The target is a cytoplasmic protein from Zoopagomycota, possibly a single domain of it: MSKTTAANRGTLTVRLIKSFEYRTFKNIVLRDVDFAHTTAGELKARIQTEIHTASGMKPFRTVPYDTLKIYTKAHGAKMANQTNNLIINLDNNEWILSNDHDMLDYHGIGHETEISYYNREAFEQFKHNPEVKW

The starting binder is a nanobody, numbered sequentially along its chain: QVQLVESGGGLVQPGGSLRLSCAASRSDSDDYVFGWYRQAPGKERESVASHFPFAGTSYADSVKGRFTISRDNAKNTVYLQMNSLKPEDTAVYYCTTFELRTDHRSWGQGTQVTVSS

Predicted complex (target, then binder):
């Protein structure tokens, strides 16, 4: 019996972003995620399955989701990163999961981590022309 | 839930090729990501190739261009073609499935690949 299974498993909250301008998003809660053996690519596929099968997800099915970025780590310093934006971390570009073959725990993802899933091009356009005041 | 049995491992010289096979008890591709992971002695298990039901294939940088994952739906079998093998490819190779509706993962027993002169 492997002890690492219990220590490396937990809940992950995914912030599924439809619109930055209108702050349209929905949380998906994934339970019992194996952070040591789940890759970023597998996580994306799991989220896409939820988008296409779960009730209430129809408004989110037209977004070309491609990018995962850590929003806040468990017990993280989220006040500095989130004071002016409730849906995505505007800083910390190193928190983008750019390699689909990295295990989630390589990036420090663990129990109670919050991660945003979004379209990269839409985010970059928003950053260059932010029209929303929060 | 999914039974996975690997075969095709062995000893091969640098520059050689091997083809690993993974027979799966279920192969509904819409529900599963199929993958090959490997673990060298003293190292953590790493993902090397994935076959996604609606996004094609993906490879770790260390094997890209040399390894090819493929699937034969009629035989419920996933393959890893490994070309231009290097000593650093030496590892136990595991076939795995990640079930997209339940987050359940199944592992095969592993097959040893050894690349040495």

All structures here are computed, and the effect of each substitution is inferred from those predictions rather than measured.

## Trial 1: positions 59 and 100

The binder receives tryptophan in place of Tyr59 and isoleucine in place of Leu100. Tyr59, in CDR2, hydrogen-bonds through its backbone to target His101. Leu100, in CDR3, rests against the target's helical Ala45, Arg46 and Thr49, with a backbone hydrogen bond to Arg46.

The pair is a much poorer predicted binder and is dropped. No reliable binding arrangement emerges, so neither the larger ring nor isoleucine's branching near the backbone can be singled out.

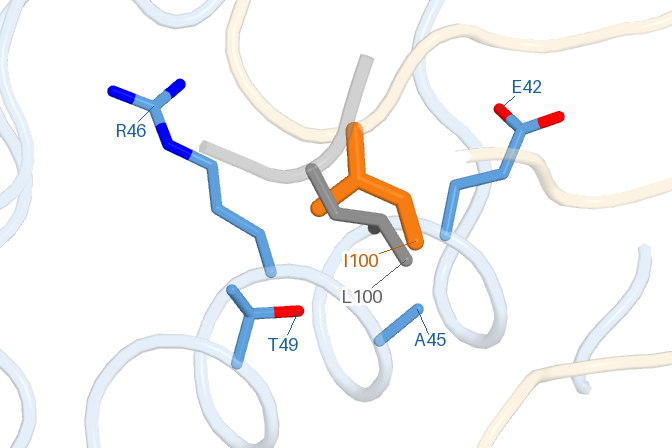
Isoleucine in place of Leu100 near target Glu42, Ala45, Arg46 and Thr49, with the old side chain gray, the new one orange and target residues blue. Each close-up shows one of several predicted models, with close polar atoms joined by dashes; the text goes by what most predictions agree on, which may be fewer bonds.

## Trial 2: positions 52 and 59

Tyrosine goes in place of Phe52 and leucine in place of Tyr59, both in CDR2. Phe52 lies against Gly41 and Ala45 of the target helix, while Tyr59 makes its backbone bond to target His101.

The predicted effect is positive, and this becomes the parent sequence. Tyr52 still covers Gly41, though no longer Ala45, and Leu59 keeps the backbone bond, which needs no particular side chain. These contacts do not explain the gain or show which substitution supplies it.

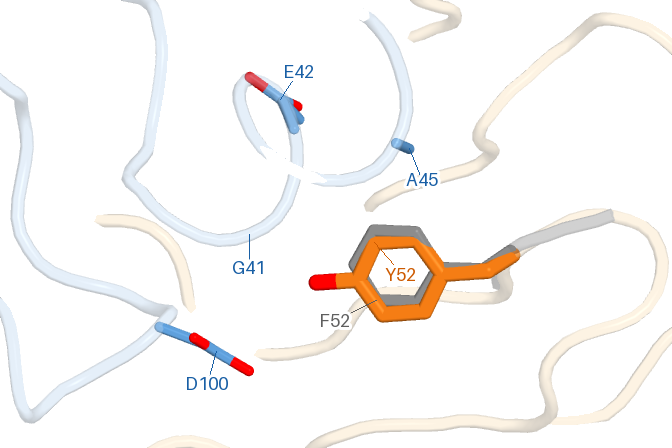
Tyrosine in place of Phe52, with target Gly41, Glu42, Ala45 and Asp100.

## Trial 3: positions 52 and 59

Histidine in place of Tyr52 is combined with aspartate in place of Leu59. The old residues touch target Gly41 and, through the backbone, target His101, respectively.

This is predicted to destabilize the complex severely, and the parent sequence stays. The nanobody cannot be placed with confidence. Histidine may cover the helix poorly, or the new negative charge may be unwelcome.

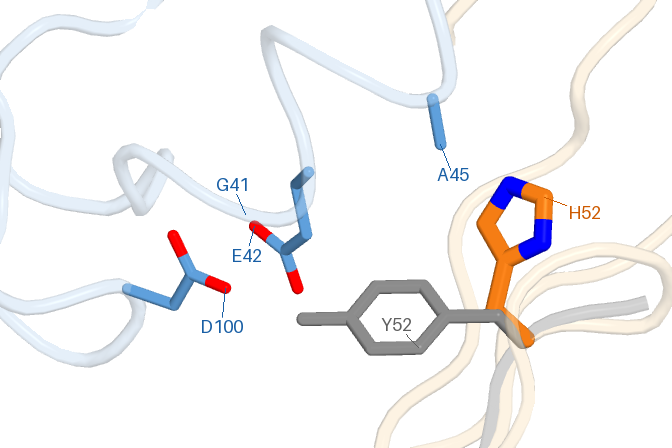
Histidine in place of Tyr52, overlaid on the parent sequence's pose, with target Gly41, Glu42, Ala45 and Asp100.

## Trial 4: positions 103 and 105

CDR3 takes glutamate in place of Asp103 and methionine in place of Arg105. Asp103 lies against target Arg46 and forms a salt bridge with it. Arg105 forms another with target Glu42 and hydrogen-bonds to the backbone of target His37.

The substitutions are expected to reduce affinity sharply and are discarded. The model finds no dependable complex. Glutamate preserves a charge whereas methionine can make neither of arginine's polar interactions, so position 105 is the likelier cause, though it is not tested alone.

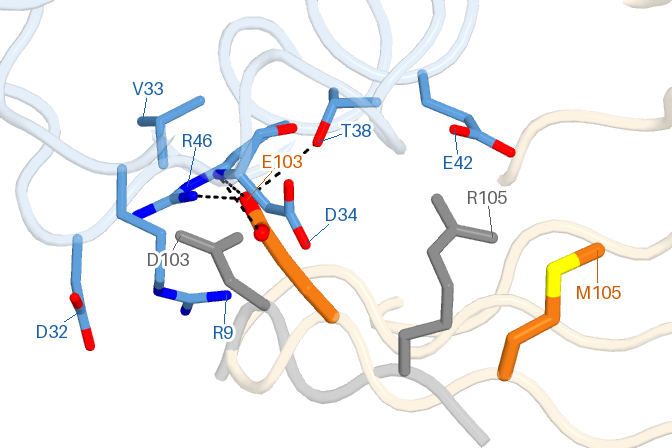
Glutamate in place of Asp103 and methionine in place of Arg105, with target residues including Thr38, Glu42 and Arg46.

## Trial 5: position 98

The only substitution is tyrosine in place of Phe98, a CDR3 residue whose ring leans on target Glu42.

The result is a better predicted binder and the new parent sequence. Tyr98 touches both Glu42 and Arg46, and binder Tyr52 now reaches target Ala45. A ring tipped with a hydroxyl plausibly suits this charged patch, preserving the packing while adding some polarity, although no new hydrogen bond appears.

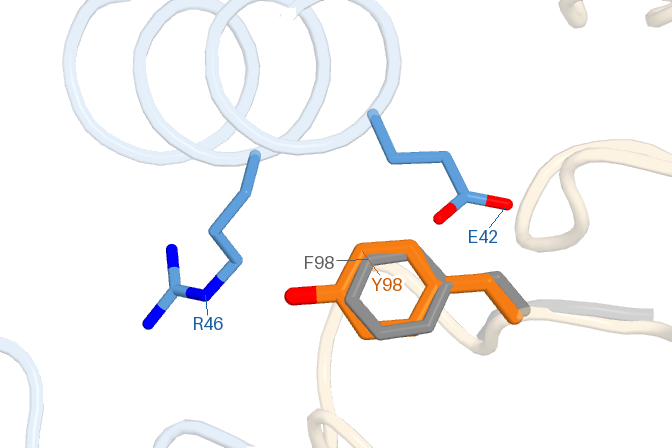
Tyrosine in place of Phe98, with target Glu42 and Arg46.

## Trial 6: position 58

Leucine is tried in place of Ser58. This CDR2 serine nestles against His101, in a target loop, and hydrogen-bonds to it through both backbone and side chain.

The predicted effect is strongly negative, so serine stays. No credible docking remains. Leucine lacks the hydroxyl and adds bulk, and either difference could spoil a close polar fit.

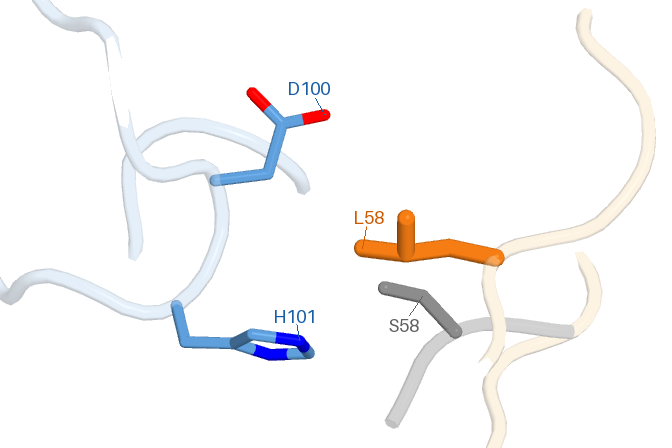
Leucine in place of Ser58, with target Asp100 and His101.

## Trial 7: position 58

Next comes arginine in place of Ser58, again replacing the small residue that doubly hydrogen-bonds to target His101.

This variant is a far poorer predicted binder and is set aside. Its position on the target is uncertain. Arginine can donate hydrogen bonds yet fares as leucine does, suggesting that the site needs a small side chain and that polarity alone is not enough.

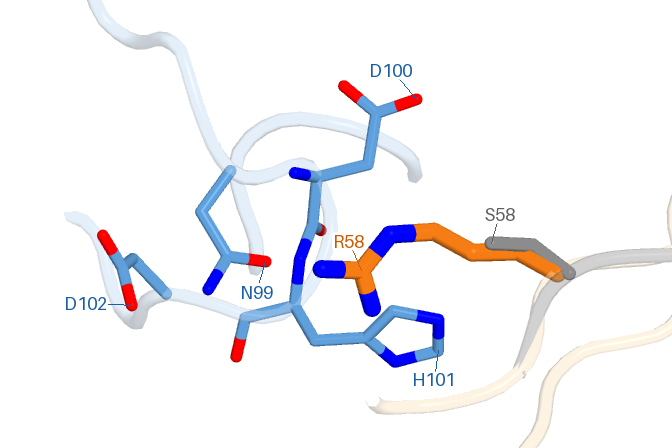
Arginine in place of Ser58, overlaid on the parent sequence's pose, with target Asn99, Asp100, His101 and Asp102.

## Trial 8: positions 52 and 98

Histidine goes in place of both Tyr52 and Tyr98. The first covers target Gly41 and Ala45, and the second target Glu42 and Arg46.

Together they are predicted to destabilize the complex greatly, and both tyrosines are retained. There is no trustworthy structure to inspect. Smaller, more polar rings may pack less well along the helix, but their separate effects are unknown.

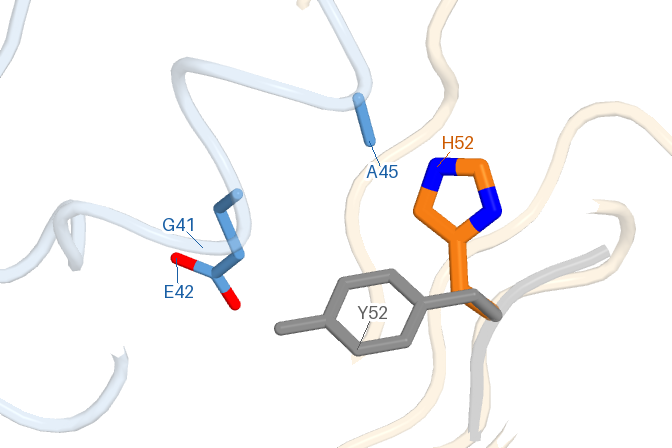
Histidine in place of Tyr52, overlaid on the parent sequence's pose, with target Gly41, Glu42 and Ala45.

## Trial 9: position 52

The binder receives arginine in place of Tyr52, whose ring lies over target Gly41 and Ala45.

A large reduction in affinity is expected, and the parent sequence is unchanged. No convincing complex forms in the model. Glycine and alanine offer a mostly nonpolar surface with nothing to balance a charge, which probably disfavors arginine and would also fit both histidine variants.

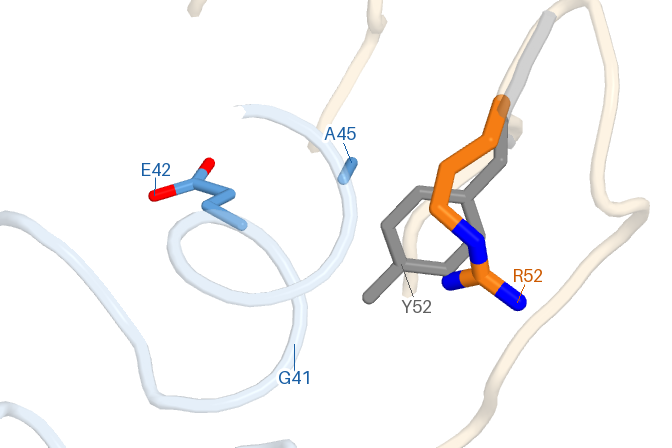
Arginine in place of Tyr52, overlaid on the parent sequence's pose, with target Gly41, Glu42 and Ala45.

## Trial 10: positions 98 and 100

Glycine in place of Tyr98 accompanies isoleucine in place of Leu100. Tyr98 touches target Glu42 and Arg46, while Leu100 touches target Ala45, Arg46 and Thr49.

The predicted effect is heavily negative, and neither is kept. Ile100 retains leucine's packing partners, but Gly98 makes no lasting contact and the nanobody shifts. Binder Phe54 meets target Gln48, Thr49 and His52, while framework Tyr37 loses its hold on target His37, Glu42 and Met103. Removing the ring may allow this movement, although isoleucine, present in two unfavorable pairs, could contribute.

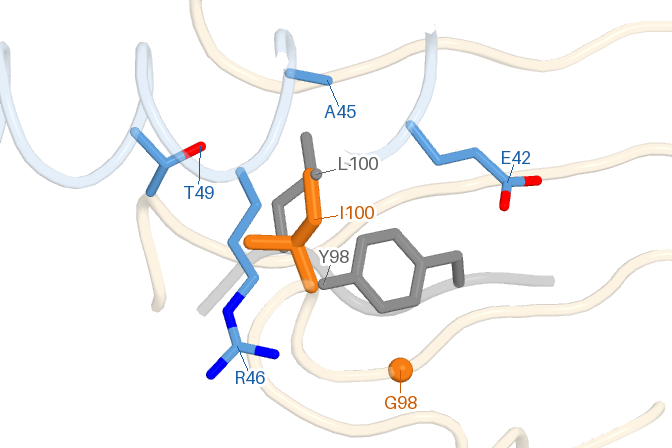
Isoleucine in place of Leu100 and glycine in place of Tyr98, with target Glu42, Ala45, Arg46 and Thr49.

## Trial 11: positions 52 and 59

Valine goes in place of Tyr52, which covers target Gly41 and Ala45, and threonine in place of Leu59, whose backbone bonds to target His101.

Predicted binding is essentially unchanged, so the parent sequence stays. Val52 only grazes Ala45, but binder Phe54 now packs against target Ala45 and Gln48, perhaps compensating. Thr59 preserves its backbone bond, while binder Ser58 loses its own. Position 52 evidently can do without a ring here, possibly because valine is still hydrophobic.

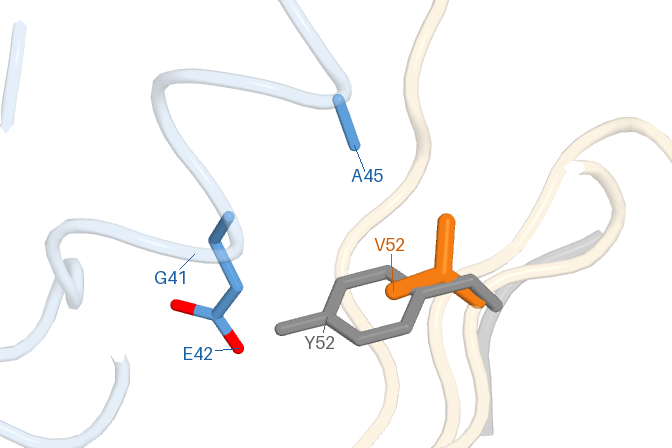
Valine in place of Tyr52, with target Gly41, Glu42 and Ala45.

## Trial 12: position 101

Alanine is tried in place of the binder's Arg101, a CDR3 residue that just brushes target Thr49.

This is a poorer predicted binder and is not carried forward. Ala101 has no persistent contact with the target. So faint a lost contact hardly explains the result; arginine may instead help through its charge or by shaping the loop.

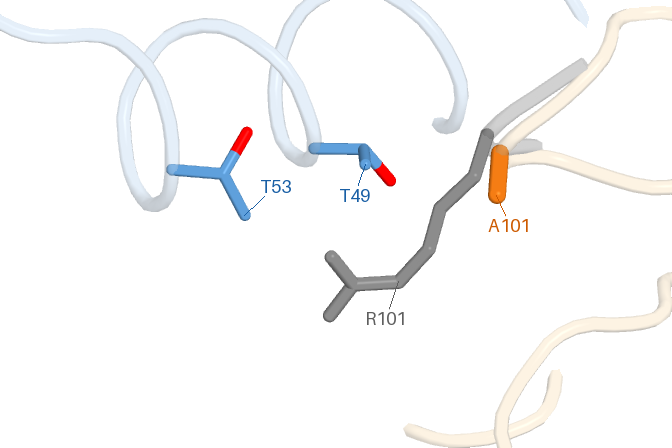
Alanine in place of Arg101, with target Thr49 and Thr53.

## Trial 13: positions 101 and 105

The binder takes asparagine in place of Arg101 and lysine in place of Arg105. Arg101 skims target Thr49. Arg105 lies against target His37, hydrogen-bonds to its backbone and pairs with target Glu42.

The combination is expected to reduce affinity greatly, so both arginines remain. Asn101 still skims Thr49, and Lys105 keeps both polar interactions but loses the packing on His37. Binder Ala60 gains a backbone bond to target His101, yet binder Tyr37 loses its hydrogen bonds to His37 and Glu42, and Leu100 leaves Thr49. Arginine's broad, flat tip may support this network better than lysine's, though trial 12 suggests that losing Arg101 also costs something.

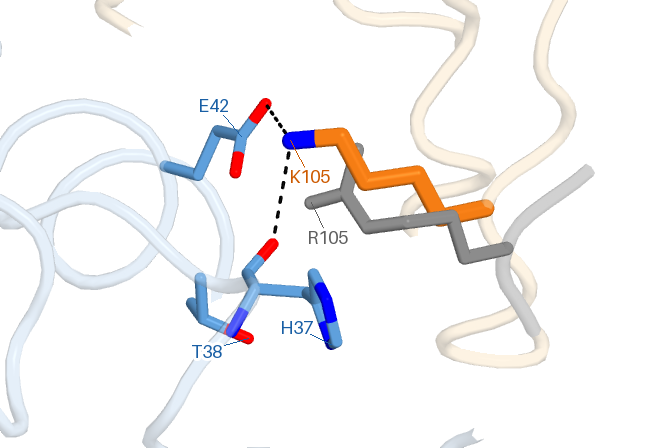
Lysine in place of Arg105, with target His37, Thr38 and Glu42.

## Trial 14: positions 50 and 105

Histidine in place of Ser50 is paired with threonine in place of Arg105. Ser50, in CDR2, has only marginal contact with target His101, whereas Arg105 engages target His37 and Glu42.

These are predicted to destabilize the complex badly and are dropped. The modelled placement is too uncertain to interpret. Threonine cannot form the salt bridge, and histidine might crowd the target loop; either could be responsible.

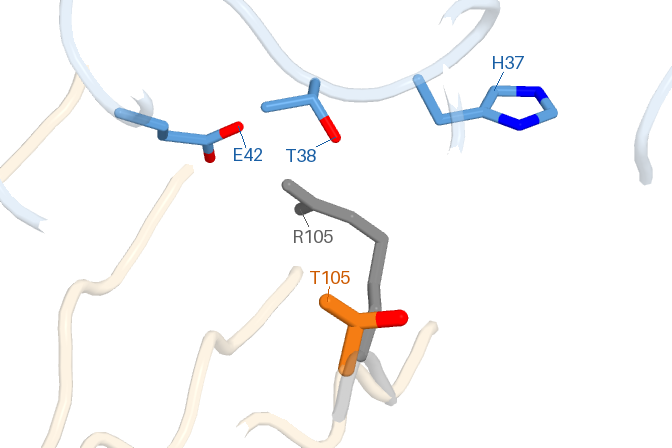
Threonine in place of Arg105, overlaid on the parent sequence's pose, with target His37, Thr38 and Glu42.

## Trial 15: positions 54 and 103

Histidine goes in place of Phe54 and glycine in place of Asp103. Phe54, in CDR2, has no stable target contact in the parent sequence, while Asp103 packs against target Arg46 and forms a salt bridge with it.

The pair is expected to enhance affinity and is kept. His54 also stays clear of the target, and Gly103 hardly meets Arg46. However, binder Thr102 gains a backbone hydrogen bond to Arg46, and Tyr98 reaches target Thr38. Glycine's flexibility may let CDR3 settle more closely, but histidine's share cannot be separated.

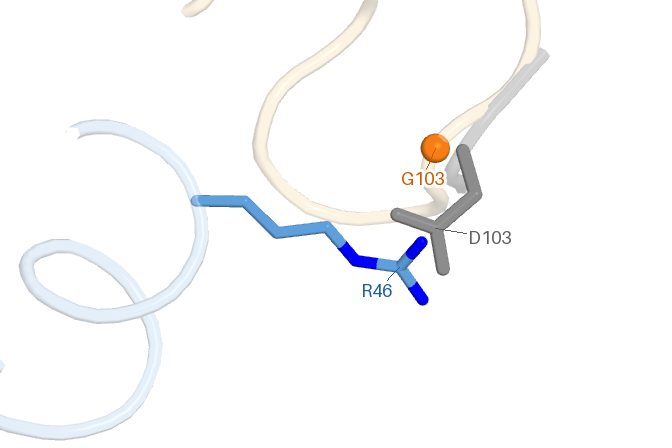
Glycine in place of Asp103, with target Arg46.

## What the predictions favor

The best design overall comes from trial 15 and is a far better predicted binder than the start, with a confidently modelled interface. It carries Tyr52, His54, Leu59, Tyr98 and Gly103: QVQLVESGGGLVQPGGSLRLSCAASRSDSDDYVFGWYRQAPGKERESVASHYPHAGTSLADSVKGRFTISRDNAKNTVYLQMNSLKPEDTAVYYCTTYELRTGHRSWGQGTQVTVSS

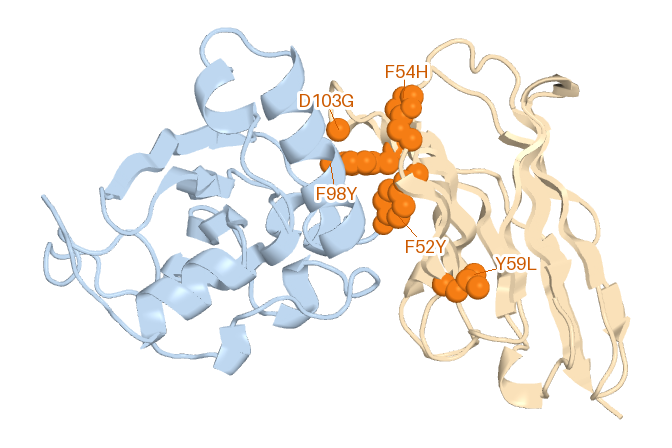
The whole final complex, with the target pale blue, the binder pale orange and side chains that differ from the start as orange spheres.

Along the target helix, the predictions favor an uncharged packing residue at binder position 52 over Gly41 and Ala45, tyrosine at 98 against Glu42 and Arg46, and leucine at 100 against Ala45, Arg46 and Thr49. Target Arg46 can be served by the binder's backbone at Thr102, with glycine next door and no salt bridge.

Target His37 and Glu42 are held by binder Tyr37 and Arg105, with Trp107 packing on His37. Target His101 is surrounded by binder Ser47, Ser58, Ala60 and the backbone of residue 59, where the side chain has some freedom. These framework residues (37, 47, 60 and 107) were never varied.

The clearest things to avoid are bulk at binder position 58, arginine at 52 and trimming Arg101 to alanine. Histidine at 52, histidine or glycine at 98, tryptophan or aspartate at 59, isoleucine at 100 and replacements for Arg105 also look unfavorable, though that evidence comes only from paired substitutions.